Side-chain swaps in a minibinder against a carboxymuconolactone decarboxylase-like protein

The target was a carboxymuconolactone decarboxylase-like domain-containing protein from a Gammaproteobacteria bacterium.

Target sequence: MSLLQTVNPEQAEGKVDELYDTFKEAIGFIPNAFRLYSINPEMLEQHWQYLSYHINHPTLSGKLMVMIRLLVSTAQHCEYCININTHLLNKELGMAMAEIHAIKDDPDKAPLEPREKALLKYVVKATLDSNAVDKSDIDVLHESGCSDQEIFDALHHGARQVASDILFNAFKIENDF

Starting binder sequence: RKRKKTPDEELLLRVARENQERYGFLGAFKYVVFREEGKKKGMSAEDLIDYAAAKGLLDLLEVLKELR

A model of the two together, with the target as the first chain:
Amino acid sequence: MSLLQTVNPEQAEGKVDELYDTFKEAIGFIPNAFRLYSINPEMLEQHWQYLSYHINHPTLSGKLMVMIRLLVSTAQHCEYCININTHLLNKELGMAMAEIHAIKDDPDKAPLEPREKALLKYVVKATLDSNAVDKSDIDVLHESGCSDQEIFDALHHGARQVASDILFNAFKIENDF
Amino acid sequence: RKRKKTPDEELLLRVARENQERYGFLGAFKYVVFREEGKKKGMSAEDLIDYAAAKGLLDLLEVLKELR
Repeated sequence: MSLLQTVNPEQAEGKVDELYDTFKEAIGFIPNAFRLYSINPEMLEQHWQYLSYHINHPTLSGKLMVMIRLLVSTAQHCEYCININTHLLNKELGMAMAEIHAIKDDPDKAPLEPREKALLKYVVKATLDSNAVDKSDIDVLHESGCSDQEIFDALHHGARQVASDILFNAFKIENDF
Repeated sequence: RKRKKTPDEELLLRVARENQERYGFLGAFKYVVFREEGKKKGMSAEDLIDYAAAKGLLDLLEVLKELR
């Protein structure tokens, strides 16, 4: 499952047990990503609280969030995250596999409204080379109708995905399916 | 920890299952986040319907109303 000992569901206690039960109720299993974070129960809780904000983000779509995670994780070579986010786009958001492969090569092909496509392109650029983005990139996003909060939230989501990809690669977590 | 579920808890479990069946993992997680928010506020199942309406969460509202 991973190189580190994670909390066994049968032995989970406290907040870990509560969150594990929530995942089992909602989707029928506990994602291995959350099992890895359970090694430190405070970090599991903080990570879930972070994701909860983005799952019901007030102005940015879930489709954008999945594409951010997919493209960032493709660049990081994280098979776990590529697998789960490809599944979400294909099986739950209705994208054909050819379409999913196309956006990995060219984010401009993403089936998003113009302002969210601009955000996706910005996040991919910034997570690959954060020193290559500047004021002109921000001006483009503002002209597309993005707020400062939306720009921050989108890039922050990409940055947090890079952090997760590092952990998942280093500790060799397995795919859920 | 196997305590008996209340009628509200059983309803909300059915809503979770229905959201997963209709909307997959994305829908299930969206519902879980919504339920956790309502739990912190002490909301009943009826309160959650009003809350979903107030927040404009139309897909959740549809499921909540159908399973009420």

Every structure and effect reported here was predicted computationally rather than measured.

1. The first mutant, V32M, was predicted to enhance binding greatly. In the binder's second helix, Val32 had rested against target Thr22 and Trp48; the longer, flexible methionine also reached Phe23 and Ala26. Binder Ala16 and Tyr31 gained contact with target Glu25, while binder Phe29 lost several partners, so the benefit may have come from resettling of the interface as much as from added bulk. This mutant became the reference, the best design so far and the base for further swaps.

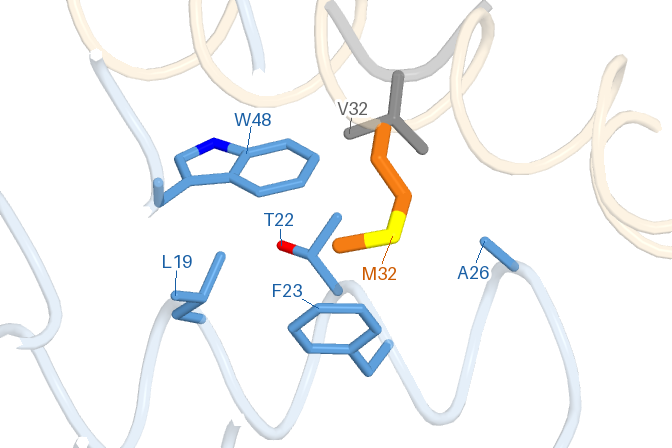
V32M beside target Leu19, Thr22, Phe23, Ala26 and Trp48, with the old side chain gray, the new one orange and target residues blue. Dashes in these pictures mark polar contacts in a single prediction; the text goes by what most predictions agree on, which may be fewer bonds.

2. For A16K, binding was expected to fall steeply. Ala16, in the binder's first helix, had lain against target Glu25, and with lysine no reliable complex emerged. Although the charges were complementary, there was probably too little room for a long side chain.

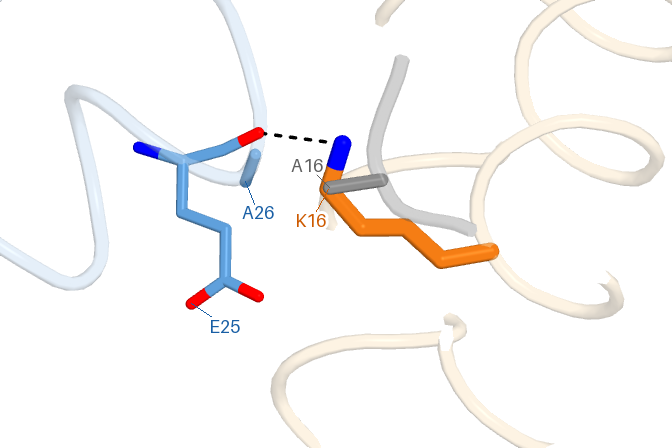
A16K with target Glu25 and Ala26.

3. Predicted affinity following G24N turned out much lower. Gly24, in a binder loop, had only grazed target Glu92, yet the mutant could not be placed with confidence. That contact hardly explained the loss; glycine may have permitted a backbone turn needed just before the second helix.

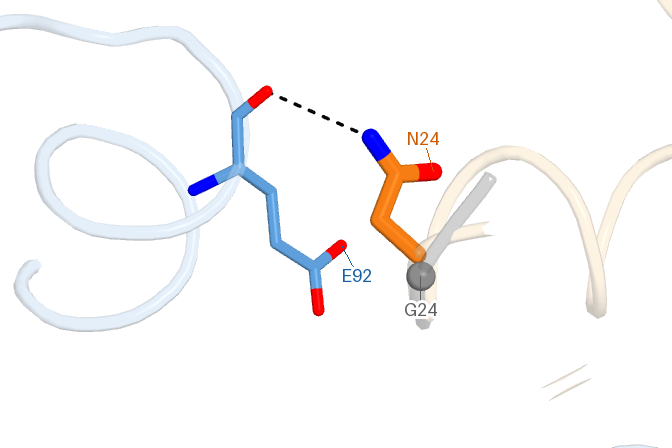
G24N with target Glu92.

4. With Q20A, K30Y and M32P together, modelled affinity decreased sharply relative to the reference. Binder Gln20 had hydrogen-bonded to the backbone of target Ile27, binder Lys30 had touched target Ile55, and binder Met32 had occupied the patch around target Trp48. No dependable binding mode remained. Proline, which disrupts helices, was a plausible cause, but the swaps were not tested separately.

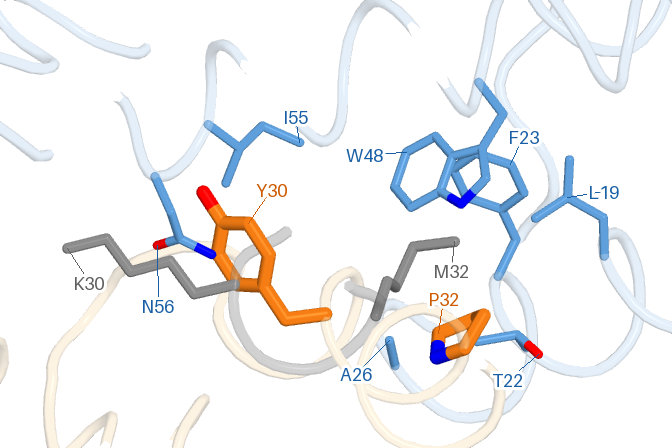
K30Y and M32P laid onto the earlier design's pose, near target residues including Thr22, Trp48, Ile55 and Asn56.

5. Introducing Q20R into the binder's first helix increased its predicted affinity. Glutamine had hydrogen-bonded to the backbone of target Ile27; arginine still leaned on that residue but bonded to the backbone of target Glu25 and Ala26. Its guanidinium group probably suited the carbonyls exposed at the end of this target helix. Binder Phe29 also gained target Ile27, Phe34 and Trp48, while binder Ala28 left target Ala26. The swap was carried forward.

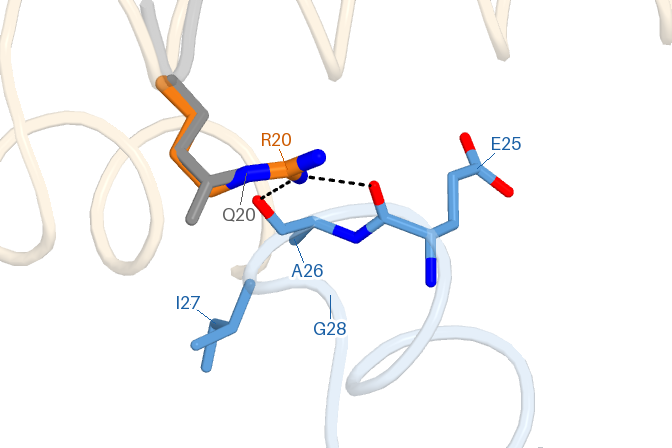
Q20R with target Glu25, Ala26, Ile27 and Gly28.

6. As for N19H, the binder ended up binding better in the prediction. Neither residue at this first-helix position touched the target consistently, so direct contacts did not explain the gain. Elsewhere, binder Arg35 met target Glu25 and binder Phe25 lost target Leu88. The mutant became the new reference.

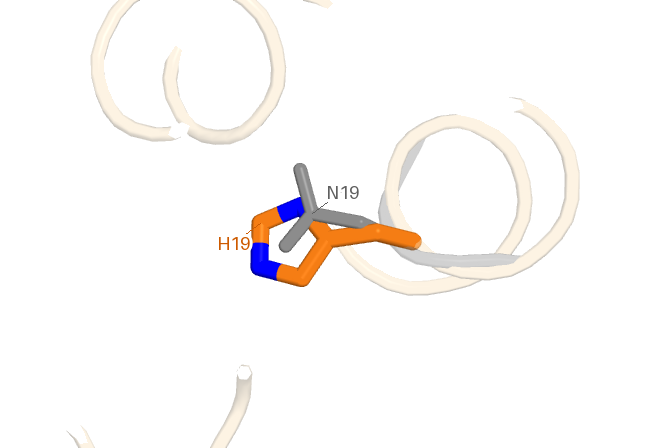
N19H, with no target residue close enough to be drawn.

7. The swap R1K was predicted to do essentially nothing to binding. At the binder's N-terminus, arginine had only brushed target Glu13, and lysine found no lasting partner. Exchanging positive residues at so loose a site apparently mattered little, and the reference was retained.

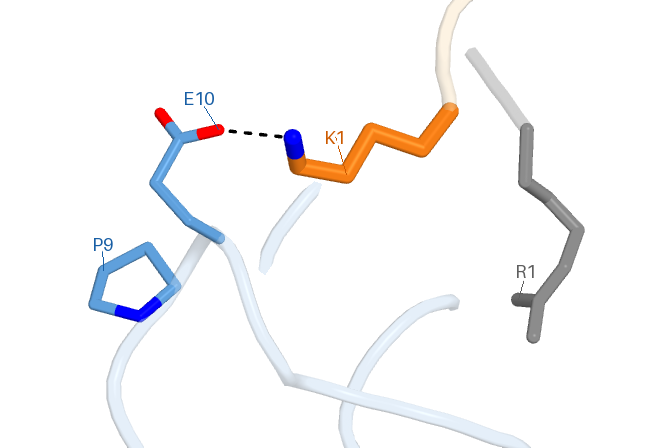
R1K, with the old binder laid onto the new pose, near target Pro9 and Glu10.

8. For F29M, a large fall in binding was expected. From the second helix, binder Phe29 had nestled among target Ile27, Phe34, Trp48 and Ile55; methionine kept all but Phe34. Binder Phe25 also lost target His87, and binder Arg35 lost target Thr22 and Glu25. A broad, rigid ring seemed to fill this hydrophobic site better than a flexible chain.

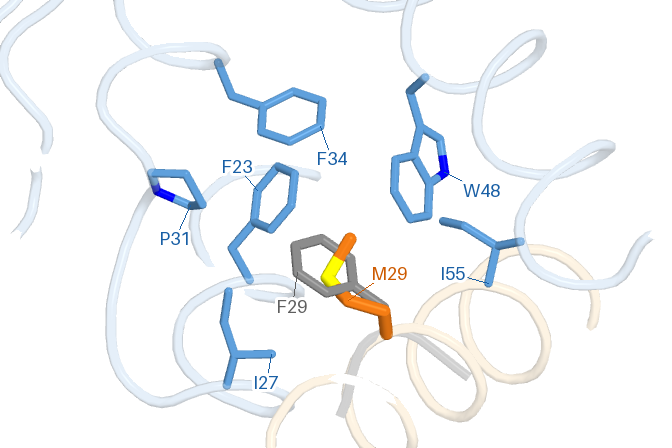
F29M among target Phe23, Ile27, Pro31, Phe34, Trp48 and Ile55.

9. Computed affinity after K39H was far lower. Lys39, in the binder's second helix, had hydrogen-bonded to target Thr22, whereas histidine made no stable contact, perhaps for lack of reach. Binder Ala16, Phe25 and Leu26 each lost some packing. New salt bridges from binder Lys2 and Lys5 to target Asp21 and Glu25, respectively, evidently did not compensate.

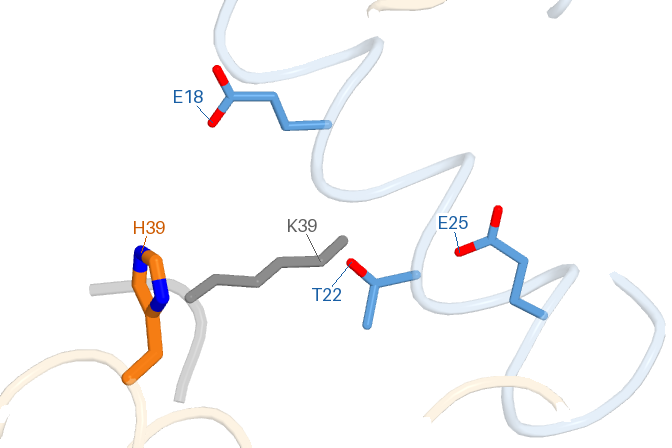
K39H with target Glu18, Thr22 and Glu25.

10. In mutant Y31K, predicted affinity dropped far below that of the reference. Tyr31, in the binder's second helix, had covered target Glu25 and Ala26 and hydrogen-bonded to the glutamate. Lysine gave no trustworthy arrangement of the chains, suggesting that an opposite charge could not replace a flat ring bearing a hydrogen-bond donor.

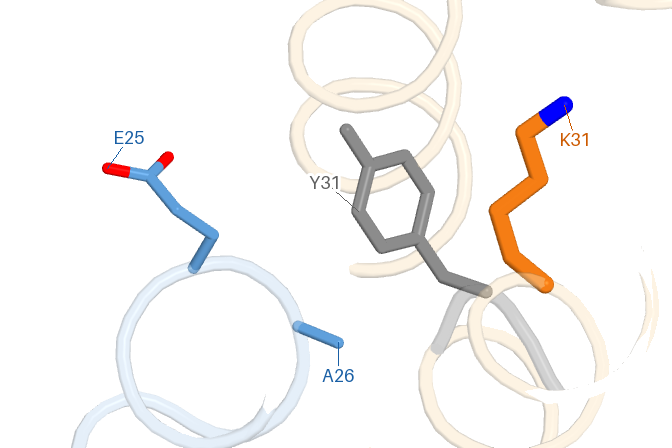
Y31K with target Glu25 and Ala26.

11. Introducing L26I left modelled affinity about unchanged. Early in the second helix, binder Leu26 had contacted target Leu88, Glu92 and Leu93, with a backbone hydrogen bond to the glutamate. Isoleucine gave up only target Leu88, so an aliphatic side chain of the same size appeared sufficient. The reference kept leucine.

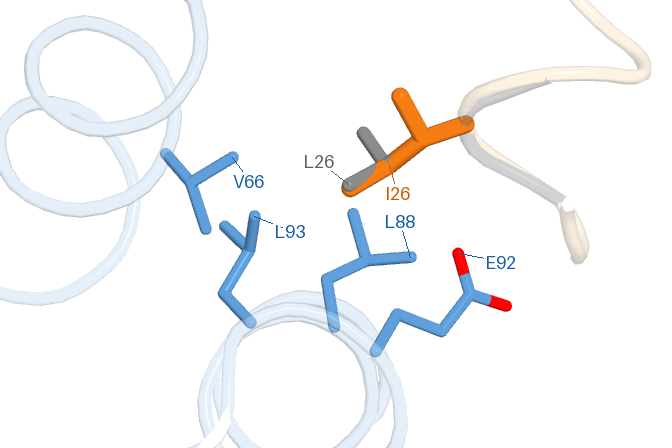
L26I with target Val66, Leu88, Glu92 and Leu93.

12. As for R20D, the binder was predicted to bind much worse. In the current reference, binder Arg20 had hydrogen-bonded to the backbone of target Glu25, Ala26 and Ile27; with aspartate, the binder's placement became uncertain. A short, negative side chain cannot donate hydrogen bonds to carbonyls and was probably repelled by this helix end.

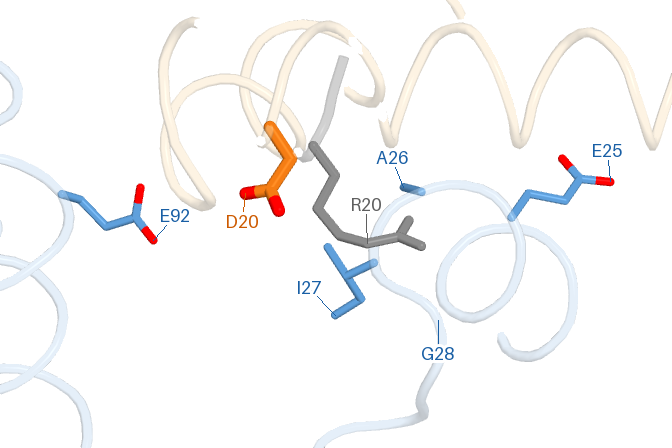
R20D with target Glu25, Ala26, Ile27, Gly28 and Glu92.

13. The prediction for L26F was greatly reduced binding. Phenylalanine lost the leucine's contacts with target Leu88, Glu92 and Leu93, including the backbone hydrogen bond, and touched target Gly62 instead. Binder Phe29 also parted from target Phe34. Since isoleucine had been tolerated, the ring's size or shape was the likely problem.

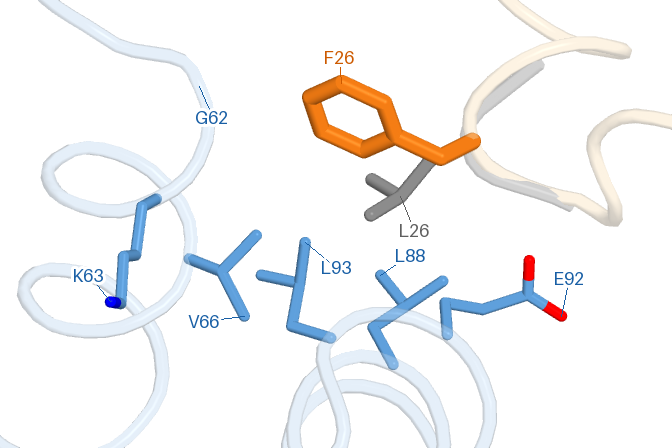
L26F with target Gly62, Lys63, Val66, Leu88, Glu92 and Leu93.

14. For M32Y, binding was expected to weaken severely. Binder Met32 had fitted against target Leu19, Thr22, Phe23, Ala26 and Trp48, and tyrosine yielded no convincing complex. A site that had accommodated valine and methionine was probably too tight for a rigid ring with a polar tip.

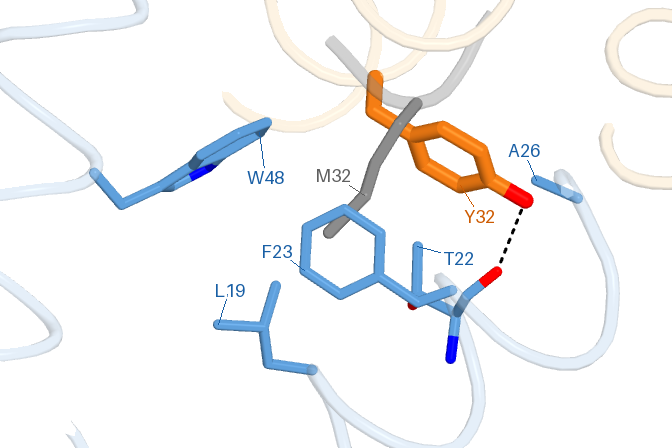
M32Y with target Leu19, Thr22, Phe23, Ala26 and Trp48.

15. Modelled affinity following F25N proved much lower. At the start of the second helix, binder Phe25 had sat against target Ile27, Phe29 and His87, with a backbone hydrogen bond to target Glu92. The mutant had no well-defined position on the target, presumably because a small polar amide could not reproduce the ring's packing.

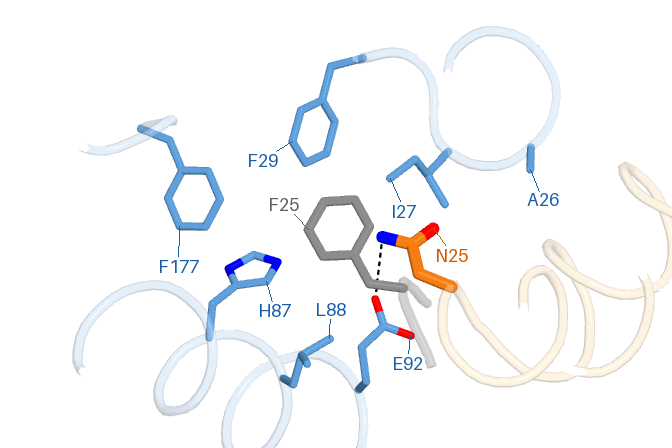
F25N with target residues including Ile27, Phe29, His87, Glu92 and Phe177.

16. With R1K, M32A and G38S combined, predicted affinity increased relative to the reference. Binder Lys1 touched target Glu10 and formed a salt bridge with target Asp17, where arginine had merely skimmed target Glu13. Binder Ala32 retained only target Trp48 from methionine's partners, and second-helix position 38 made no consistent contact before or after. R1K alone had been neutral, and no single swap could be credited, but methionine's wider contacts were dispensable in this combination. All three swaps were kept.

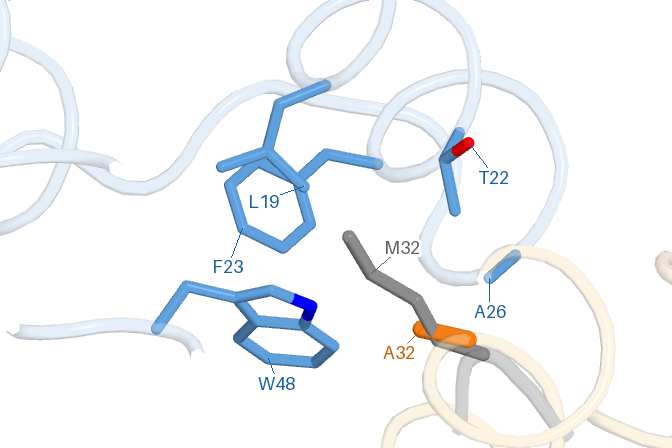
M32A with target Leu19, Thr22, Phe23, Ala26 and Trp48.

This last mutant was the best overall, differing from the start by R1K, N19H, Q20R, V32A and G38S. Its interface was modelled with confidence, and its predicted binding was far better than that of the starting design.

Final binder sequence: KKRKKTPDEELLLRVAREHRERYGFLGAFKYAVFREESKKKGMSAEDLIDYAAAKGLLDLLEVLKELR

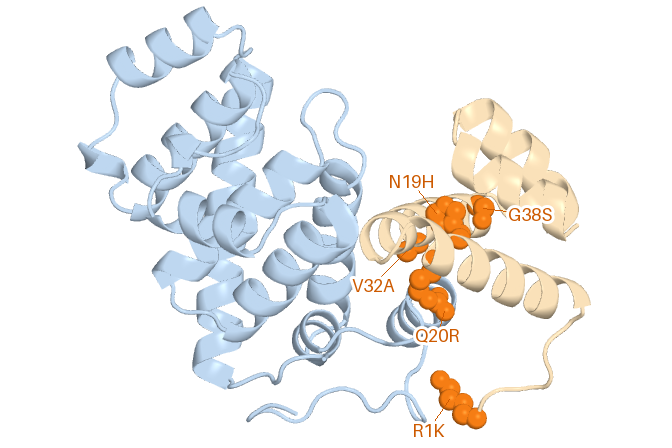
The final complex, with the target pale blue, the binder pale orange and side chains that differ from the start as orange spheres.

Taken together, the predictions favored a hydrophobic face on the binder's second helix: an aromatic ring at position 25 against target Ile27, Phe29 and His87, another at 29 against target Phe34, Trp48 and Ile55, and leucine or isoleucine at 26 beside target Leu93. Backbone hydrogen bonds tied binder positions 25 and 26 to target Glu92. Binder position 32, facing target Trp48, did well with a nonaromatic, helix-friendly residue, either methionine or, alongside other swaps, alanine.

Around that face, the predictions favored well-placed hydrogen-bond donors: binder Arg20 to the target backbone from Glu25 to Ile27, binder Tyr31 to target Glu25, and binder Lys39 to target Thr22. They also favored keeping binder Ala16 and Gly24, and adopting His19 despite its lack of steady contact. They disfavored lysine at binder position 16 or 31 even with a target glutamate nearby, aspartate at 20, histidine at 39, removing the ring at 25 or 29, and adding one at 26 or 32.